The surface that the binder covers on its target, a bacterial four helix bundle protein, is made of helices and their adjoining loops, with nonpolar side chains lying among charged ones. The binder is an 89-residue minibinder. All structures and outcomes here come from computational prediction and assessment of the interface, not from measurement.

Target sequence: MKDNIVKDKSKIFAIEVINLYKYLYDVKKEFVMSKQLLRSGTSIGANIAESECAISRKDFLLKIYISLKECAETKYWLELLYATKFINEKEFANTIKNCEELRRILSATTKTVRTNLNKKI

Starting binder sequence: SKRENWSKYWSAYLRLIYTLFLSKSKAVKKKAADDFVEEFDEIFQKADEETAKELKEAAEELAEGYKEYFGPSEDLEDMLRRIKRVRKR

Here is the predicted structure of the unmutated complex.
Amino acid sequence: MKDNIVKDKSKIFAIEVINLYKYLYDVKKEFVMSKQLLRSGTSIGANIAESECAISRKDFLLKIYISLKECAETKYWLELLYATKFINEKEFANTIKNCEELRRILSATTKTVRTNLNKKI
Amino acid sequence: SKRENWSKYWSAYLRLIYTLFLSKSKAVKKKAADDFVEEFDEIFQKADEETAKELKEAAEELAEGYKEYFGPSEDLEDMLRRIKRVRKR
């Protein structure tokens, strides 16, 4: 079995975000933040998929940094949706947990892939 | 192709890192390190000389980066030693 486990996990998360978007749009009639959540939440996995096309550590890292930024944006939208009561504590806790899992592994990836860009003094 | 070699490497790398950070099992971590070495050797042998050199540098830096950031690991040090010994057959 030759899975890219991080890519698979990010796709599962993207599907979770799509379903949350549908709920926000169709049931809660939230049409603005839900679209932002959809874009950022699905972009995490999209950029991980693009990183597989990298032919250097620098190229790979650039795509991983983009995915990491999308995790941060996704967390922001989830926090706003929770603070404004469009999603409840259970919906928030579950989705944020899965987002943070991806963020942690992506962060570790940026720390362990060494390039001239991430070398410290 | 160079792209195909790197794609397989990134997949193996991400699988290793995921397991090392999330598993609490010493046996699972050891197996993940062993699997990485085996998979790396396969990728290395199929790559052209220039790409193989680049891949080996990346794999060697992985163990050093992990140690520098998270502290020493016997399994990763063993993995690094085994990677350093990989040569074209």

At the start, the binder's first helix lays W6, W10, Y13, L14, Y18 and F21 across target residues that include I5, I55, F60, I105 and V113. Its third helix meets the target around R57, K111, T112 and R114. Mutations always refer to the binder.

What does I17→L/E61→D do to the starting design? In the binder's first helix, I17 only grazes target T109 and T112, while E61 in the third rests against target R114 and forms a salt bridge with it.

The pair is computed to be favorable, giving the best design so far. L17 nestles against target I105, A108 and T109, and D61 bridges to target R57 and K119 while still touching R114, although binder L14 loses contact with target V6. Closer nonpolar packing, a better placed charge, or both could account for the gain.

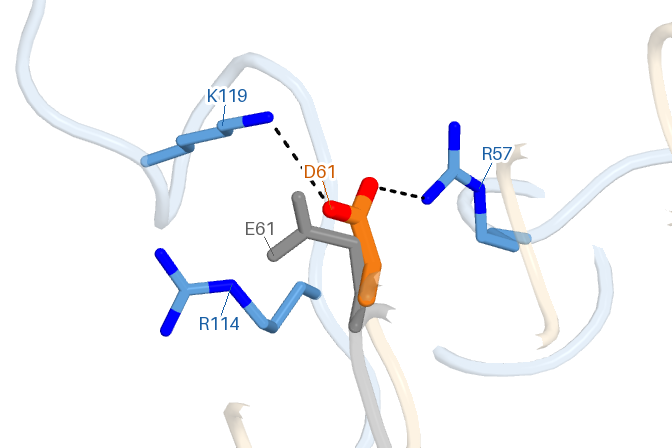
E61→D with target R57, R114 and K119; close-ups show the old side chain in gray, the new one in orange and target residues in blue. Dashes in these pictures mark polar contacts in a single prediction; the description keeps to bonds found in a majority of the models.

How does L62→P fare, at a third-helix position where leucine just brushes target T112?

It is predicted to be very harmful, and the binder can no longer be placed reliably on the target. Proline lacks the amide hydrogen that a helix uses for bonding, so it probably distorts the segment carrying binder D61.

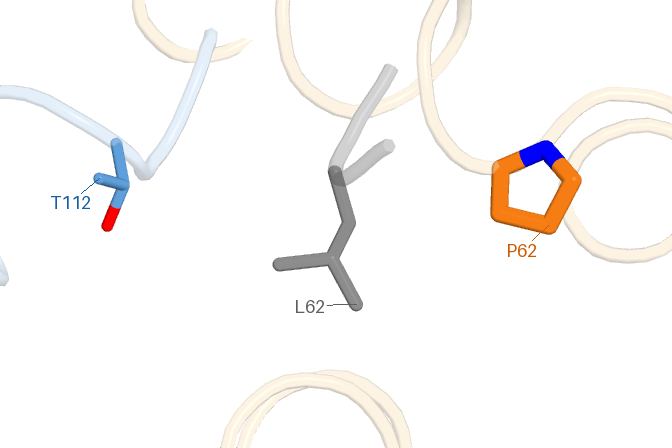
L62→P laid onto the earlier design's pose, beside target T112.

Binder L17 lies against target I105, A108 and T109, and binder D61 pairs with target R57 and K119. What follows from L17→E/D61→L?

This candidate is predicted to bind far worse, with no trustworthy arrangement of the complex. It puts a charge into a largely nonpolar patch and removes one from between basic residues, and either could be responsible.

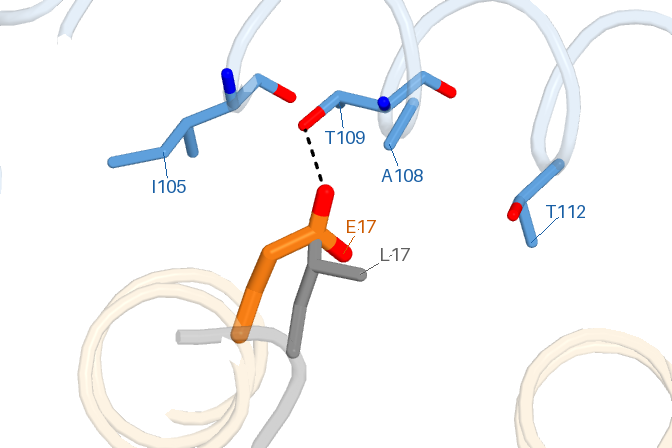
L17→E with target I105, A108, T109 and T112.

What is the effect of Y18→Q, given that this first-helix tyrosine touches target I5 and K9 and hydrogen bonds to the latter?

The mutation is predicted to diminish binding, and the new contacts are uncertain. Glutamine can still form hydrogen bonds, which suggests that the broad aromatic ring is what the site misses.

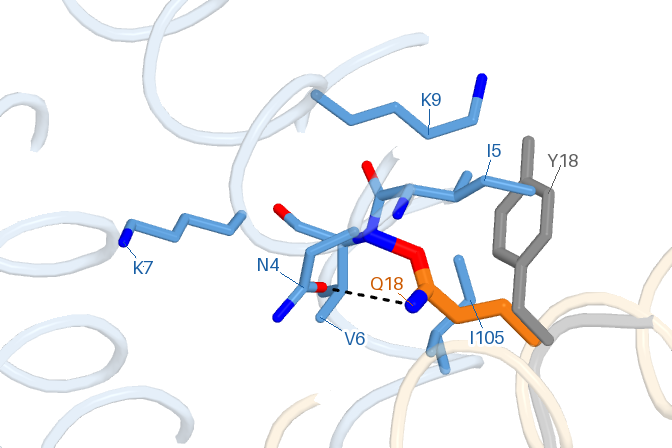
Y18→Q with target I5, V6, K9 and I105.

In the first helix, binder L14 contacts target F60, while binder D61 holds its salt bridges to target R57 and K119. How does L14→V/D61→S compare with the best design so far?

It is computed to be strongly unfavorable, leaving the binding mode unresolved. Valine has less reach than leucine and suits a helix less well, and serine has no charge, but the two effects cannot be separated here.

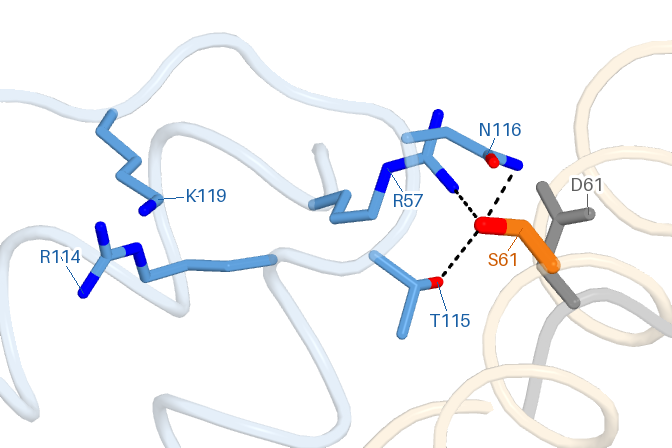
D61→S with target R57, R114 and K119.

What if the same two residues, one against target F60 and the other paired with target R57 and K119, undergo L14→F/D61→N?

This candidate is predicted to bind worse, and its position on the target is unclear. Phenylalanine adds bulk, while asparagine keeps roughly the shape of aspartate without its charge. Losing the salt bridges is a plausible cause, though the pair alone cannot establish it.

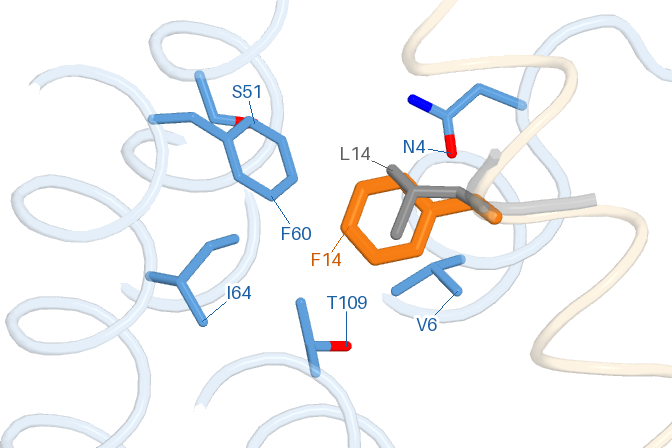
L14→F with target V6, F60, I64 and T109.

Binder L17 meets target I105, A108 and T109, and binder Y69, in the third helix, covers target A108, K111 and T112. What comes of L17→I/Y69→I?

Predicted binding is greatly diminished, and no dependable complex emerges. Position 17 returns to the isoleucine that made little contact at the start, and position 69 loses its ring. Isoleucine branches close to the backbone and may fit poorly at either site.

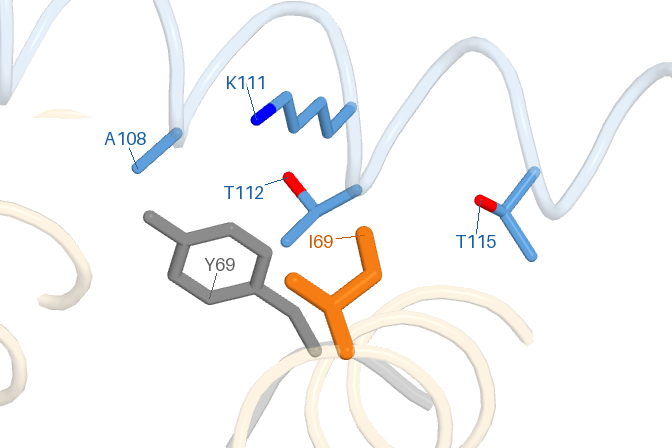
Y69→I with target A108, K111 and T112.

What does D61→N do alone, replacing the aspartate that bridges to target R57 and K119 and touches R114?

The mutation is predicted to be very harmful, with no settled placement of the binder. Because size hardly changes, the negative charge probably matters, consistent with the losses in every candidate that put leucine, serine or asparagine here. The milder loss with L14→F/D61→N hints that phenylalanine partly compensates.

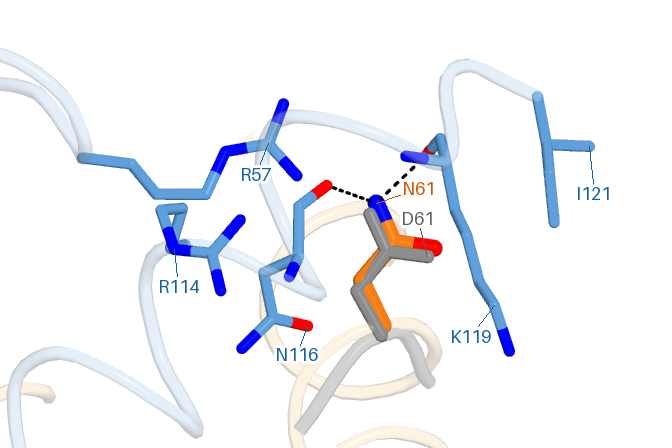
D61→N with target R57, R114 and K119.

Another third-helix acid, binder E68, forms a salt bridge with target R114. How does E68→F turn out?

It is computed to be highly unfavorable, and the modelled complex is too uncertain to read contacts from. An aromatic ring can stack against arginine, but here it apparently cannot stand in for an opposite charge.

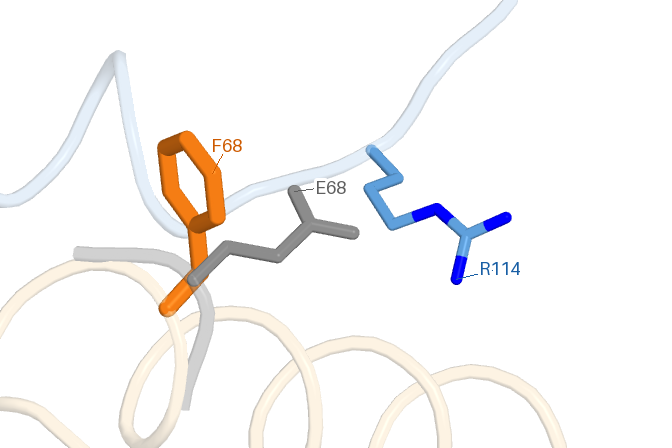
E68→F beside target R114.

What happens with Y66→L, where the third-helix tyrosine leans on target T112?

The mutation is predicted to boost binding and joins L17 and D61 in the best design so far. Leucine touches the same threonine, so the contacts do not explain the gain. Its greater tendency to form helices may contribute.

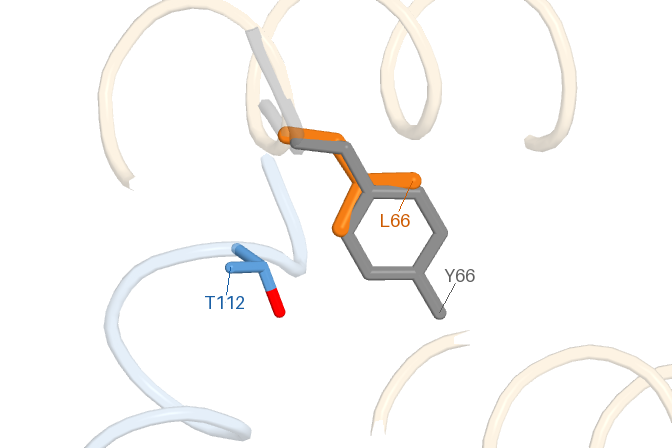
Y66→L beside target T112.

Binder Y18 now lies against target I5, K9 and I105, with a hydrogen bond to K9, and binder Y69 against target A108, K111 and T112. What is the result of Y18→E/Y69→E?

The candidate is predicted to bind far worse and finds no convincing position on the target. Although each glutamate could have a lysine nearby, that apparently fails to repay the lost ring contacts. The earlier Y18→Q result makes position 18 a suspect.

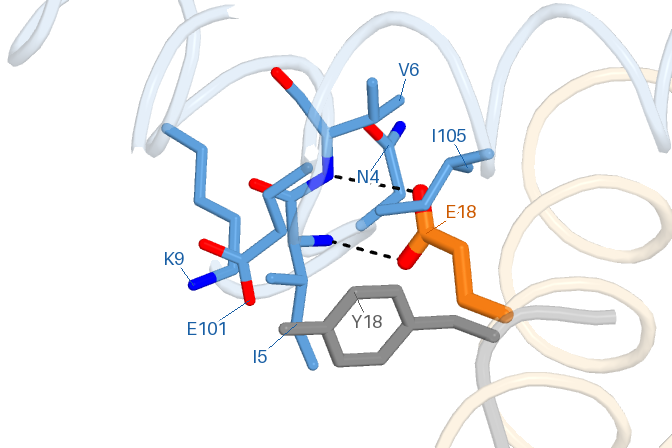
Y18→E with target I5, K9, E101 and I105.

How does R3→F/L66→H fare, when R3 early in the binder's first helix skims target C53 and I55, and binder L66 contacts target T112?

The combination is computed to be strongly unfavorable. Yet F3 settles against target C53 and I55, H66 still meets target T112, and binder W10 gains contact with target A54. These contacts leave the loss unexplained, and neither mutation can be singled out.

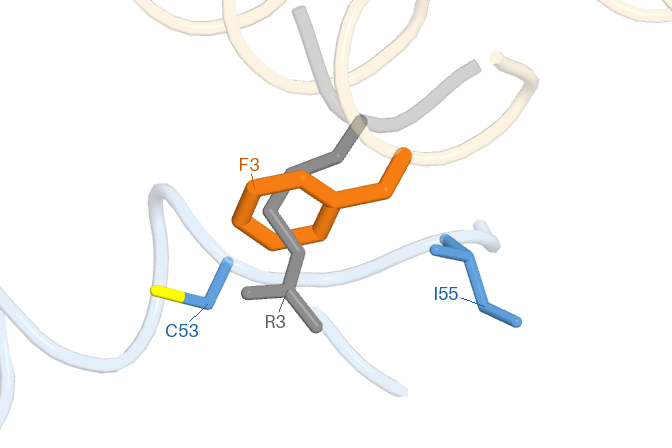
R3→F with target C53 and I55.

Binder S11, in the first helix, hydrogen bonds to the backbone of target D3. What does S11→H change?

It is predicted to diminish binding. Histidine gives up that bond, touches target N4 and E52, and hydrogen bonds to E52 instead. The small serine may simply fit better beside the target's N-terminal loop.

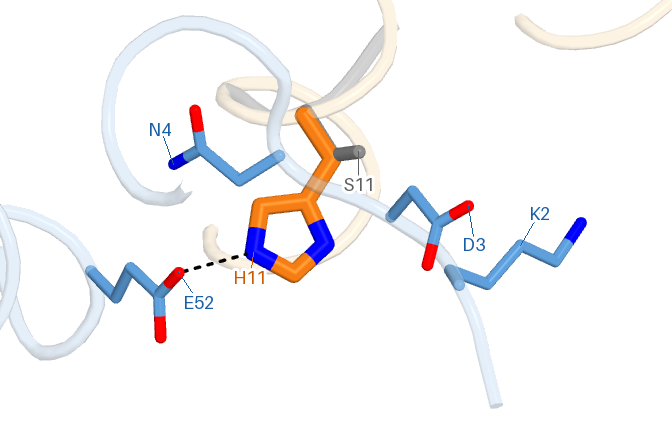
S11→H with target D3, N4 and E52.

What about F21→D, which replaces a first-helix ring resting on target R104, I105 and A108?

This mutation is predicted to be helpful and is carried forward. D21 forms a salt bridge with target R104, and binder S11 gains contact with target N4. Pairing with the arginine seems to outweigh the lost nonpolar packing.

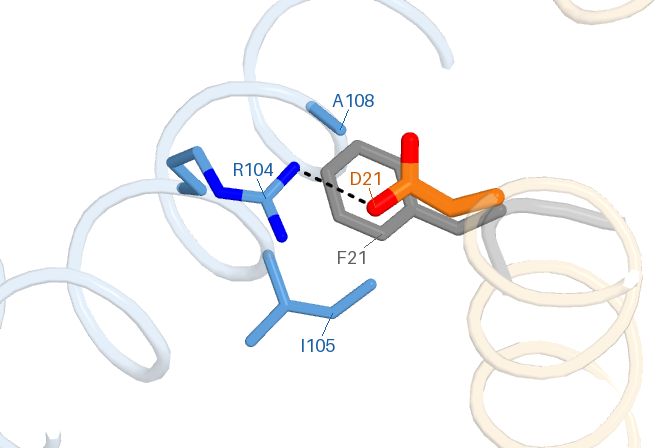
F21→D with target R104, I105 and A108.

Binder E64, in the third helix, makes only glancing contact with target R114. What is the effect of E64→D?

It is predicted to be harmless but no real improvement, so E64 stays. Aspartate likewise scarcely reaches the arginine. Elsewhere, binder R3 gains contact with target I55, and binder Y18 loses a hydrogen bond to target E101. Keeping the charge at a peripheral position probably changes little.

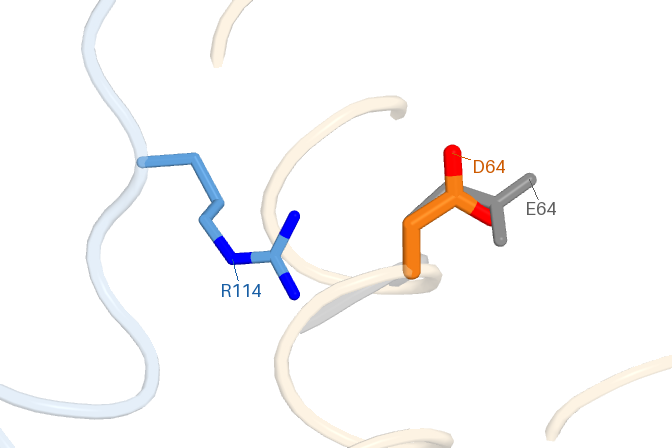
E64→D beside target R114.

How does D21→V/Y69→E compare, with binder D21 bridging to target R104 and binder Y69 covering target A108, K111 and T112?

The candidate is predicted to bind better and becomes the best design so far. V21 touches target R104 and I105 and hydrogen bonds to R104 through its own backbone, while E69 keeps contact with target K111 and T112. Binder R3 and L14 gain contacts with target I55 and T109, respectively, and binder Y13 adds a hydrogen bond to the backbone of target V113, but binder L17 loses target I105 and T109.

Valine may help by restoring nonpolar contact, and glutamate may suit the nearby lysine, though neither is tested alone. The result also points toward Y18→E as the main problem in Y18→E/Y69→E.

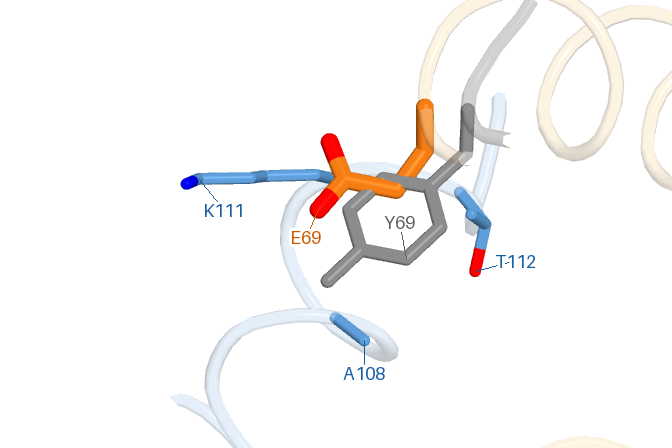
Y69→E with target A108, K111 and T112.

Binder L14 now touches target V6, F60 and T109, and binder L17 touches target A108. What does L14→Y/L17→E do?

The pair is predicted to be very harmful, and no reliable interface can be described. Both candidates containing E17 fare badly, as expected if a charge is costly on this patch. Each has a second mutation, however, and here the larger tyrosine could also crowd the site.

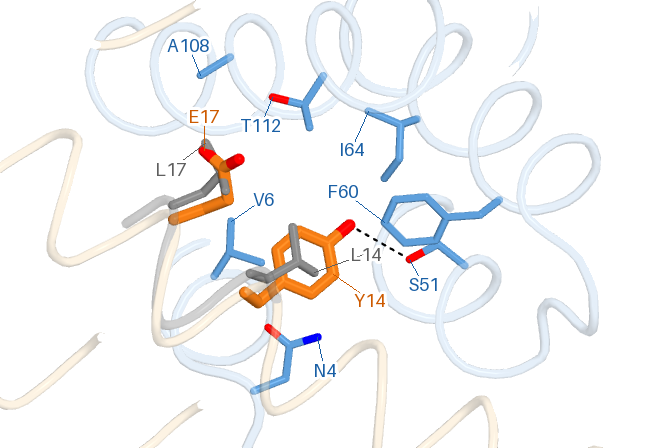
L14→Y/L17→E with target V6, F60, A108 and T112.

What happens with Y13→V? This first-helix tyrosine contacts target F60, T109 and V113, and hydrogen bonds to target T112 and the backbones of T109 and V113.

The mutation is computed to be favorable and is kept. Valine only brushes target V113, but binder W10, L17 and D61 gain contacts with target V113, T109 and K119, respectively, while binder L14 loses target T109. Removing a bulky ring may let its neighbors sit closer, so even a well connected residue can be worth replacing.

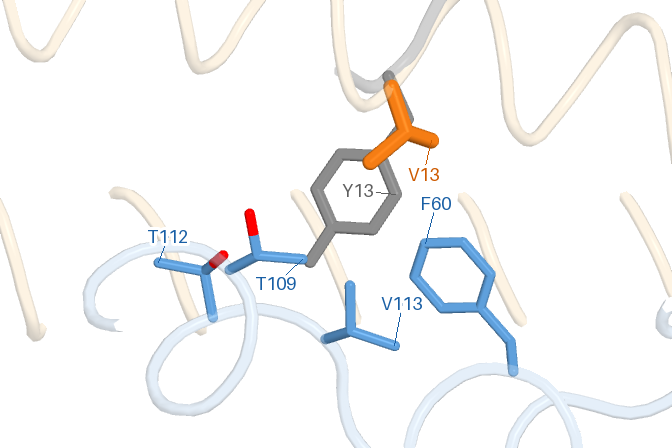
Y13→V with target F60, T109, T112 and V113.

The best design overall carries Y13→V/I17→L/F21→V/E61→D/Y66→L/Y69→E. It is predicted to bind far better than the start, and its interface is modelled with confidence.

Final binder sequence: SKRENWSKYWSAVLRLLYTLVLSKSKAVKKKAADDFVEEFDEIFQKADEETAKELKEAAEDLAEGLKEEFGPSEDLEDMLRRIKRVRKR

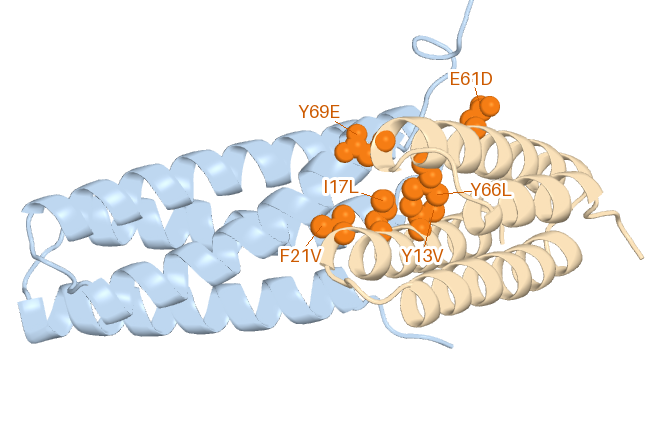
The whole final complex, with the target in pale blue, the binder in pale orange and side chains that differ from the start as orange spheres.

Against this target, the predictions favor a largely nonpolar face on the binder's first helix: L14 against target V6 and F60, L17 against target A108 and T109, and aromatic Y18 against target I5, K9 and I105. Binder W6 and W10 hold the target loop around A54 and I55, although neither is varied here. Compact side chains do well nearby, with serine at binder position 11 and valine at 13. At position 21, either aspartate or valine can engage target R104.

On the third helix, the predictions favor negative charge at binder positions 61 and 68, with aspartate facing target R57 and K119 and glutamate facing target R114. Leucines at binder positions 62 and 66 suit target T112, and position 69 accepts glutamate. They argue against neutralizing position 61 or 68, putting proline in this helix, replacing the ring at 18 with a polar chain or placing histidine at 11, and, less certainly, against a charge at 17.